Point mutations in a nanobody against a Bacteroidota MULE transposase domain-containing protein

The target was a MULE transposase domain-containing protein from Bacteroidota.

Target sequence: MQKITVQELVEYTRKTSEKTKSNFAHKIKTRVPKEKQETDDDGSGGDYWITSTSCIYNVIKNNSGSFYEGKIDDLLKKIEATELKKIKSMHSRNIEILSSFKDFNHEDIRPVKVLKFEKVQKVHKIYPIDNFPLYLNPNLVFTFEENGKMQIGAIWLVAKIDGFRKTELGMFCELLYRFLVKNYSDNYQISEKFCTAVDTFGAQSITYAEMLAVNMPFLIKKTIDDIKA

Starting nanobody, numbered sequentially: QVQLQESGGGLVQPGGSLRLSCAASGFTSNSGFMGWVRQAPGEGREWVSAIVLRGRYTYYADSVKGRFTIARDNVKNTLYLLMDSLKSDDTAVYYCARQEPFLSFLSVDADYWGQGTQVTVSS

In silico complex, binder last:
């Protein structure tokens, strides 16, 4: 079975008819790996969201908001430099994300003093649940000390046109927490407060602590069970 | 019905101040930008200031930097232009304008326009 993303689980939950759910579930269960086509690498390889995601990542990692305006200015120049409406639209959406994050309070999602940023090993980017290989790629994994204890947290930046519902964003945060427990709990206390999924397009976030405080449903397992049926 | 309605124009002496208002209604998206375009007699249209609707990024034309301030009241869905230290060169019709697809920042071909309000700076 091929890698499954949380966004695909979200897409499944958004289907309104049993037929469309069944068709989508069948597609997920039966799709084959893409064979690597050789080198039709035309250099167009950017992720649609890569400019805003990279900027936000660097701002959070370096604890410095000074990068936003310069990146917005660069994107404005790129919009004027192309005639392609699709490219203009992509840059436009990245500008709107960065504009929304210009005044974002980064203290809500990272501790003031980080001891180390951890490199996520490739083998840890697959989290299996009931033989479903869930993919995750957290943008930041970091250690810090609080109350005399070594703790670990993480931030996962995700984007979708029109954003995510809060319970959908909670699915990313749930998997992020499971990932931290599985791979780091032998050496660290897992920080519920600094385990955060960030919806960059929607300009919102959720921490695992917030999910617990409001009794948000944990939808990953239920959604997998529905796909298997 | 989408609508932009300007107010606050008038006659003012050089060095004076005005506040323009633009009440916006009927929009279902918070995408793109909104701002003020001016047109003097016999001249082309010029964006003087704009704001990206998602967030707080603002633009000012060089001719008005330090003298004009754009502000948004999200509760009232109203955009303001605070104009200080007015000069005779600022005499123009001022239009509230909005472009929802963010396809060309500072293009004078905006998707939505108000009716305009006259600003006259005269001694």
């Amino acid at each position: 079975m091929q890698k499954i993303t949380v966004q695909e689980l979200v897409e499944y939950t958004r289907k309104t008819s049993e037929k469309t759910k069944s068709n989508f579930a069948h597609k997920i269960k039966t799709r084959v790996p893409k064979e690597k086509q050789e080198t039709d690498d035309d250099g167009s390889g950017g992720d649609y969201w890569i400019t805003s995601t990279s900027c936000i990542y660097n701002v959070i990692k370096n604890n410095s908001g000074s990068f936003y305006e310069g990146k917005i200015d660069d994107l404005l120049k790129k919009i004027e430099a192309t005639e392609l409406k699709k490219i203009k639209s992509m840059h436009s959406r990245n500008i709107e994300i960065l504009s929304s994050f210009k005044d974002f309070n980064h203290e809500d999602i990272r501790p003031v003093k980080v001891l180390k940023f951890e490199k996520v090993q490739k083998v840890h980017k697959i989290y299996p649940i009931d033989n479903f290989p869930l993919y995750l790629n957290p943008n930041l994994v970091f250690t810090f000390e609080e109350n005399g204890k070594m703790q670990i947290g993480a931030i996962w930046l995700v984007a979708k046109i029109d954003g995510f519902r809060k319970t959908e964003l909670g699915m990313f945060c749930e998997l992020l927490y499971r990932f931290l427990v599985k791979n780091y709990s032998d050496n660290y206390q897992i920080s519920e407060k600094f385990c955060t999924a960030v919806d960059t397009f929607g300009a919102q976030s959720i921490t695992y602590a917030e999910m617990l405080a409001v009794n948000m449903p944990f939808l990953i397992k239920k959604t997998i069970d529905d796909i298997k049926a | 019905q989408v609508q932009l309605q300007e107010s606050g124009g008038g006659l003012v002496q050089p060095g004076g101040s005005l506040r323009l208002s633009c009440a916006a209604s009927g929009f279902t998206s918070n995408s793109g930008f909104m701002g003020w375009v001016r047109q003097a007699p016999g001249e082309g249209r010029e964006w003087v200031s704009a704001i990206v609707l998602r967030g707080r990024y603002t633009y000012y034309a060089d001719s008005v930097k330090g003298r004009f301030t754009i502000a948004r009241d999200n509760v009232k869905n109203t955009l303001y232009l605070l104009m200080d230290s007015l000069k005779s060169d600022d005499t123009a019709v001022y239009y509230c304008a909005r472009q929802e697809p963010f396809l060309s920042f500072l293009s004078v071909d905006a998707d939505y326009w108000g009716q305009g309000t006259q600003v006259t700076v005269s001694s």

All structures and binding effects described here were predicted by computation, and none was measured in the laboratory.

The first step, Leu103Val in CDR3 of the nanobody, lowered predicted affinity. The leucine had only grazed Lys85, Lys88 and Ser89 on a target helix, and with valine the complex could not be modelled reliably. Valine is shorter and branches next to the backbone, which may have altered the loop, but such light contacts did not explain the loss. The starting sequence remained the working design.

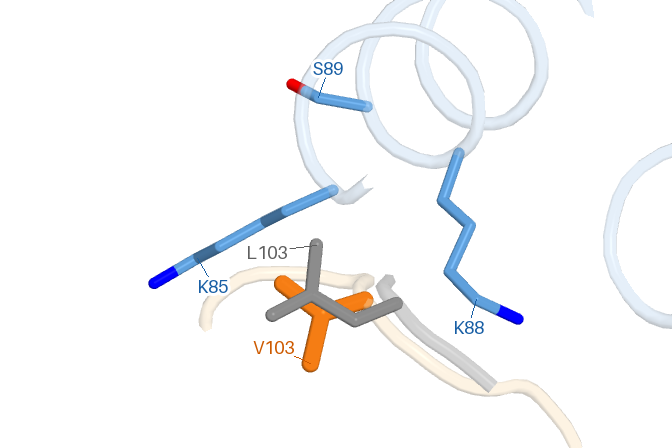
Leu103Val laid onto the earlier pose, with the old side chain in gray, the new one in orange, and target Lys85, Lys88 and Ser89 in blue. Only one of the repeated predictions is pictured each time, with dashes for its possible hydrogen bonds; only those that persist from model to model count as bonds in the text.

Arg56His, in CDR2, was predicted to be harmless but brought no clear gain. The arginine had formed a salt bridge with Asp103 in a target loop and a backbone hydrogen bond to target Ser99. Histidine replaced these with a hydrogen bond to Asp103, suggesting that a polar partner could serve this carboxylate about as well as a fully charged one. The working design kept arginine.

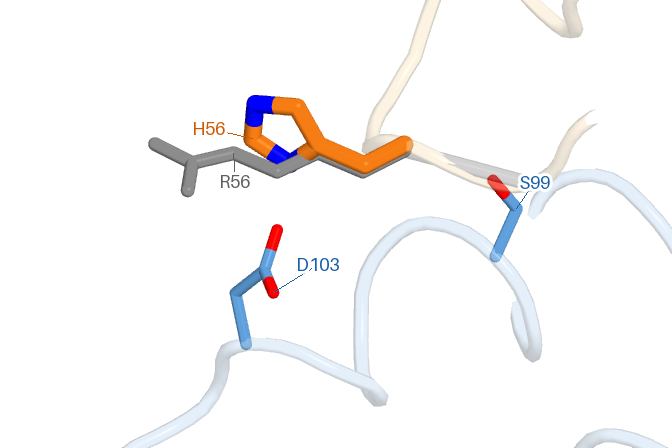
Arg56His beside target Ser99 and Asp103.

The predicted effect of Phe102Tyr, in CDR3, was negative. The phenylalanine ring had rested against target Ser92, whereas the tyrosine variant had no dependable placement and was set aside. Tyrosine adds only a hydroxyl at the tip of the ring, so the extra length may have been hard to accommodate against the target helix.

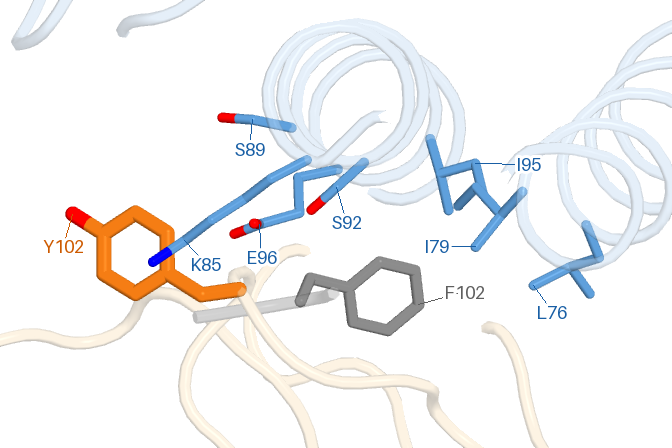
Phe102Tyr superimposed on the earlier pose, with target residues including Ser89, Ser92, Ile95 and Glu96.

In CDR1, Gly32Asp was computed to be unfavorable and was not kept. The glycine backbone had been hydrogen-bonded to target Glu96, and after the mutation the binding arrangement became uncertain. Repulsion between the two carboxylates was a plausible cause, although any side chain might have crowded a position that previously had none.

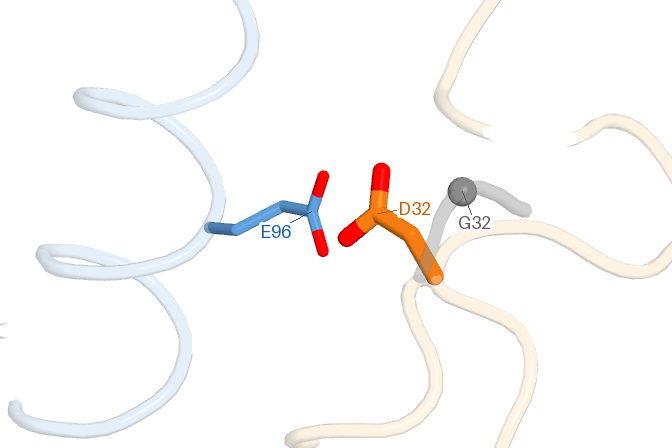
Gly32Asp laid onto the earlier pose, next to target Glu96.

Predicted affinity was lower with Tyr57Ala, in CDR2. The tyrosine had lain against target Ile72 and Leu76, with a hydrogen bond to Asp73 and another, through its backbone, to Ser99. The alanine variant gave no trustworthy complex and was dropped. A methyl group presumably could neither cover the hydrophobic patch nor replace the bond to the adjacent acid, two tasks for which a ring bearing a hydroxyl is well suited.

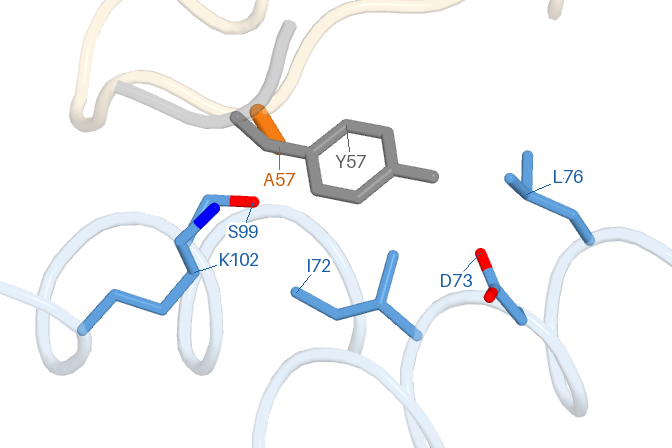
Tyr57Ala with target Ile72, Asp73, Leu76, Ser99 and Lys102.

Leu103Glu, in CDR3, was predicted to be harmful. An acid might have been expected to pair with target Lys85 or Lys88, which the leucine had brushed, but the variant could not be positioned with confidence. Nearby opposite charges were apparently not enough to compensate for the shape or hydrophobicity of leucine, which stayed in the working design.

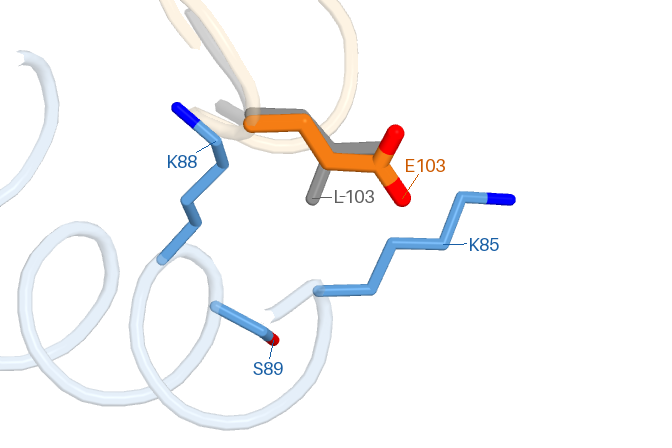
Leu103Glu near target Lys85, Lys88 and Ser89.

Ser31Arg, in CDR1, had a large positive predicted effect. Where serine had made a hydrogen bond to target Glu96, arginine formed a salt bridge. It also came close to the like charge of target Arg93, but the attraction between its long, basic side chain and the glutamate appeared to outweigh that cost. This variant became the working design.

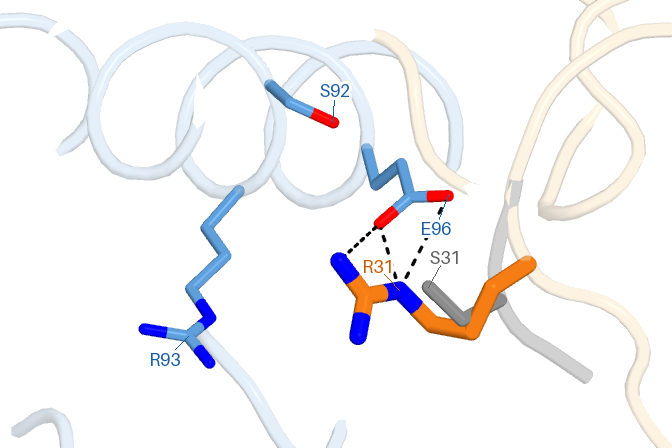
Ser31Arg with target Ser92, Arg93 and Glu96.

At the same position, Arg31Asp made predicted affinity much lower. The salt bridge to target Glu96 was no longer possible, and no reliable bound arrangement emerged. Although aspartate could in principle have complemented target Arg93, the comparison of serine, arginine and aspartate suggested that Glu96 set the charge preference here. Arg31 was retained in the nanobody.

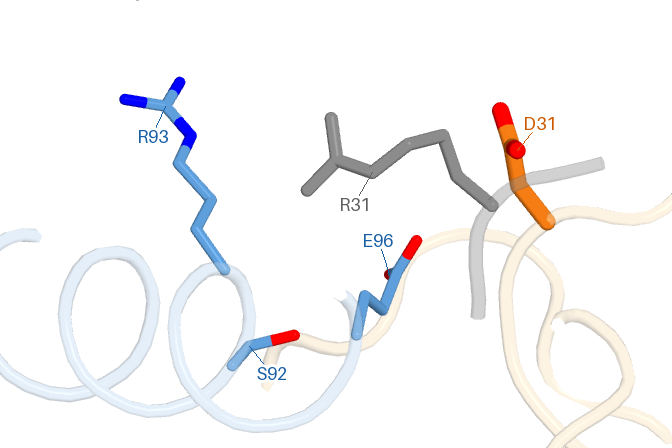
Arg31Asp with target Ser92, Arg93 and Glu96.

Phe102His, in CDR3, was computed to be roughly neutral. In the working design, phenylalanine lay against target Ser92 and Ile95, whereas histidine held no consistent contact. Elsewhere in the loop, nanobody Ser104 gained packing against target Lys88, and nanobody Leu106 against target Leu76. These gains may have offset what the smaller, more polar ring gave up. The mutation was not carried forward.

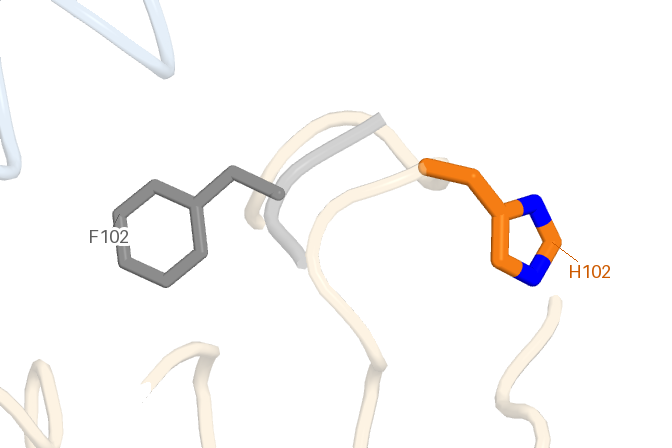
Phe102His, with the earlier nanobody laid onto the new pose.

Predicted affinity was higher with Ser104Asn, also in CDR3. Serine had made only glancing contact with target Ile79, while asparagine formed a hydrogen bond to target Ser89 and a backbone hydrogen bond to Ser92. The neighboring nanobody residue, Leu103, also settled against target Ser89 and Arg93. The longer amide side chain may have helped seat the loop along this polar stretch of helix. Asn104 joined Arg31 in the working design.

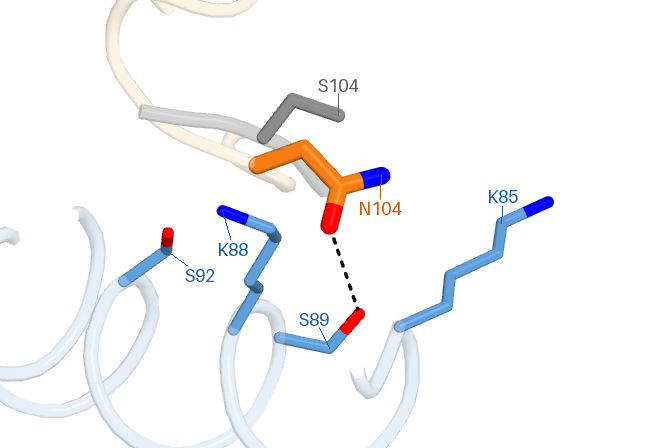
Ser104Asn with target Lys85, Lys88, Ser89 and Ser92, the earlier nanobody being superimposed on the new pose.

Leu103Arg was computed to be strongly unfavorable and was rejected. This CDR3 position exchanged its packing against target Ser89 and Arg93 for a backbone hydrogen bond to Ser92. Nanobody Asn104 lost its own backbone bond to that serine, and in CDR2, Arg54 and Tyr57 lost packing against target Glu96 and Ser99, respectively. A new backbone bond from nanobody Gly32 to target Glu96 and packing of Asn104 against target Lys88 did not compensate. A positive charge probably sat poorly near target Lys85, Lys88 and Arg93, but since valine and glutamate had also fared badly, the broader preference seemed to be for the nonpolar bulk and shape of leucine.

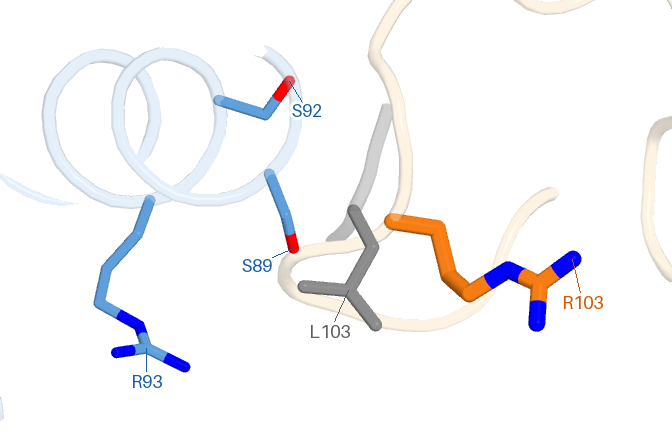
Leu103Arg beside target Ser89, Ser92 and Arg93.

The next step, Leu106Asp in CDR3, was predicted to be very harmful. The leucine had only skimmed target Leu76, yet the aspartate variant could not be placed convincingly. That slight contact did not account for the size of the loss, which may have reflected the cost of bringing a charge toward a hydrophobic surface, or a change in loop shape. Leucine was kept.

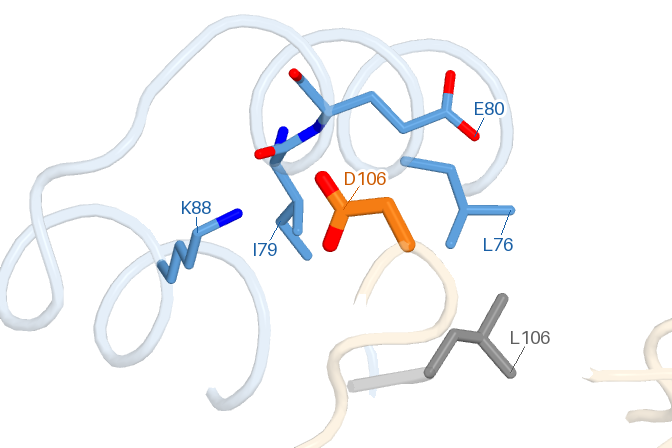
Leu106Asp laid onto the earlier pose, with target Leu76, Ile79, Glu80 and Lys88.

The predicted effect of Arg56Ser, in CDR2, was positive. Arginine had been packed against target Asp103 and salt-bridged to it. Serine instead made a hydrogen bond to that residue and a backbone hydrogen bond to target Ser99. In CDR3, nanobody Leu103 traded its packing against target Ser89 and Arg93 for backbone hydrogen bonds to Ser89 and Ser92, while Asn104 lost its backbone bond to Ser92. As with histidine, the salt bridge appeared dispensable, and the small hydroxyl side chain may have let both loops sit more comfortably. Ser56 entered the working design.

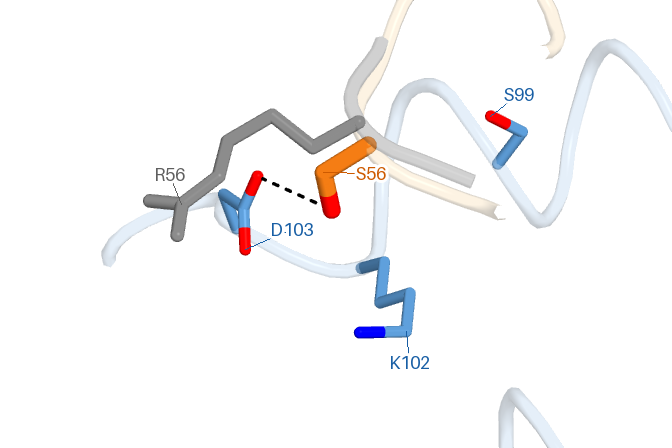
Arg56Ser with target Ser99, Lys102 and Asp103.

Val52Asp, in CDR2, gave far lower predicted affinity and was discarded. Valine had fitted against target Glu96 and Ser99, and with aspartate no credible complex was obtained. The mutation probably forced a carboxylate into a confined space beside Glu96, adding repulsion while removing nonpolar packing.

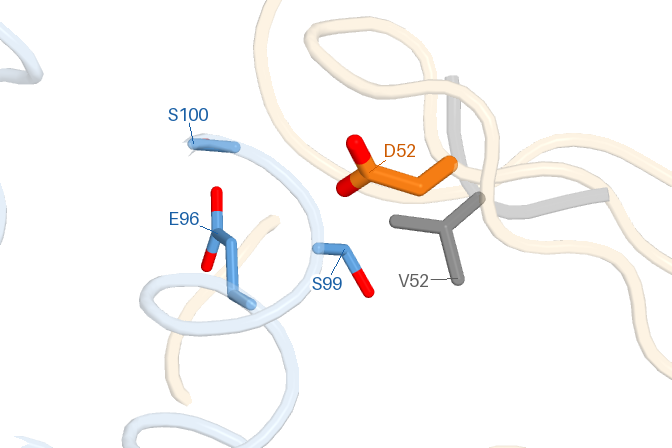
Val52Asp near target Glu96, Ser99 and Ser100.

The best design overall was Ser31Arg/Arg56Ser/Ser104Asn. Its predicted affinity was much higher than that of the starting nanobody, and its interface was modelled with moderate confidence.

Final sequence: QVQLQESGGGLVQPGGSLRLSCAASGFTSNRGFMGWVRQAPGEGREWVSAIVLRGSYTYYADSVKGRFTIARDNVKNTLYLLMDSLKSDDTAVYYCARQEPFLNFLSVDADYWGQGTQVTVSS

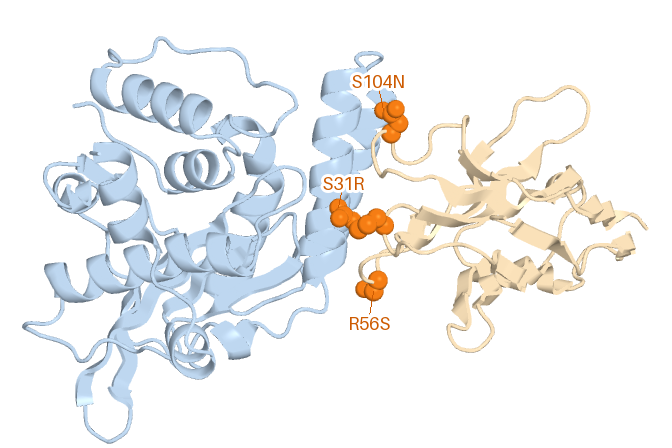
The final complex, with the target in pale blue, the nanobody in pale orange, and the side chains of Arg31, Ser56 and Asn104 as orange spheres.

Taken together, the predictions favored a binder built around target Glu96, with arginine at nanobody position 31 supplying a salt bridge and Val52, Arg54 and Phe102 packed against the same glutamate. In CDR2, they favored a small hydrogen-bonding residue at 56, facing target Ser99 and Asp103, and tyrosine at 57 to cover target Ile72 and bond to Asp73. In CDR3, they favored leucine at 103 and asparagine at 104, along the target helix bearing Lys88, Ser89 and Ser92, and leucine at 106, against target Leu76. Nanobody Tyr59 and Phe105 also covered Leu76, although, like Arg54, they were never varied. The predictions argued against acidic residues at binder positions 31, 32 and 52 near Glu96, aspartate at 106, valine or either charge at 103, and removal of the ring at 57. At position 102 they tolerated histidine but disfavored tyrosine.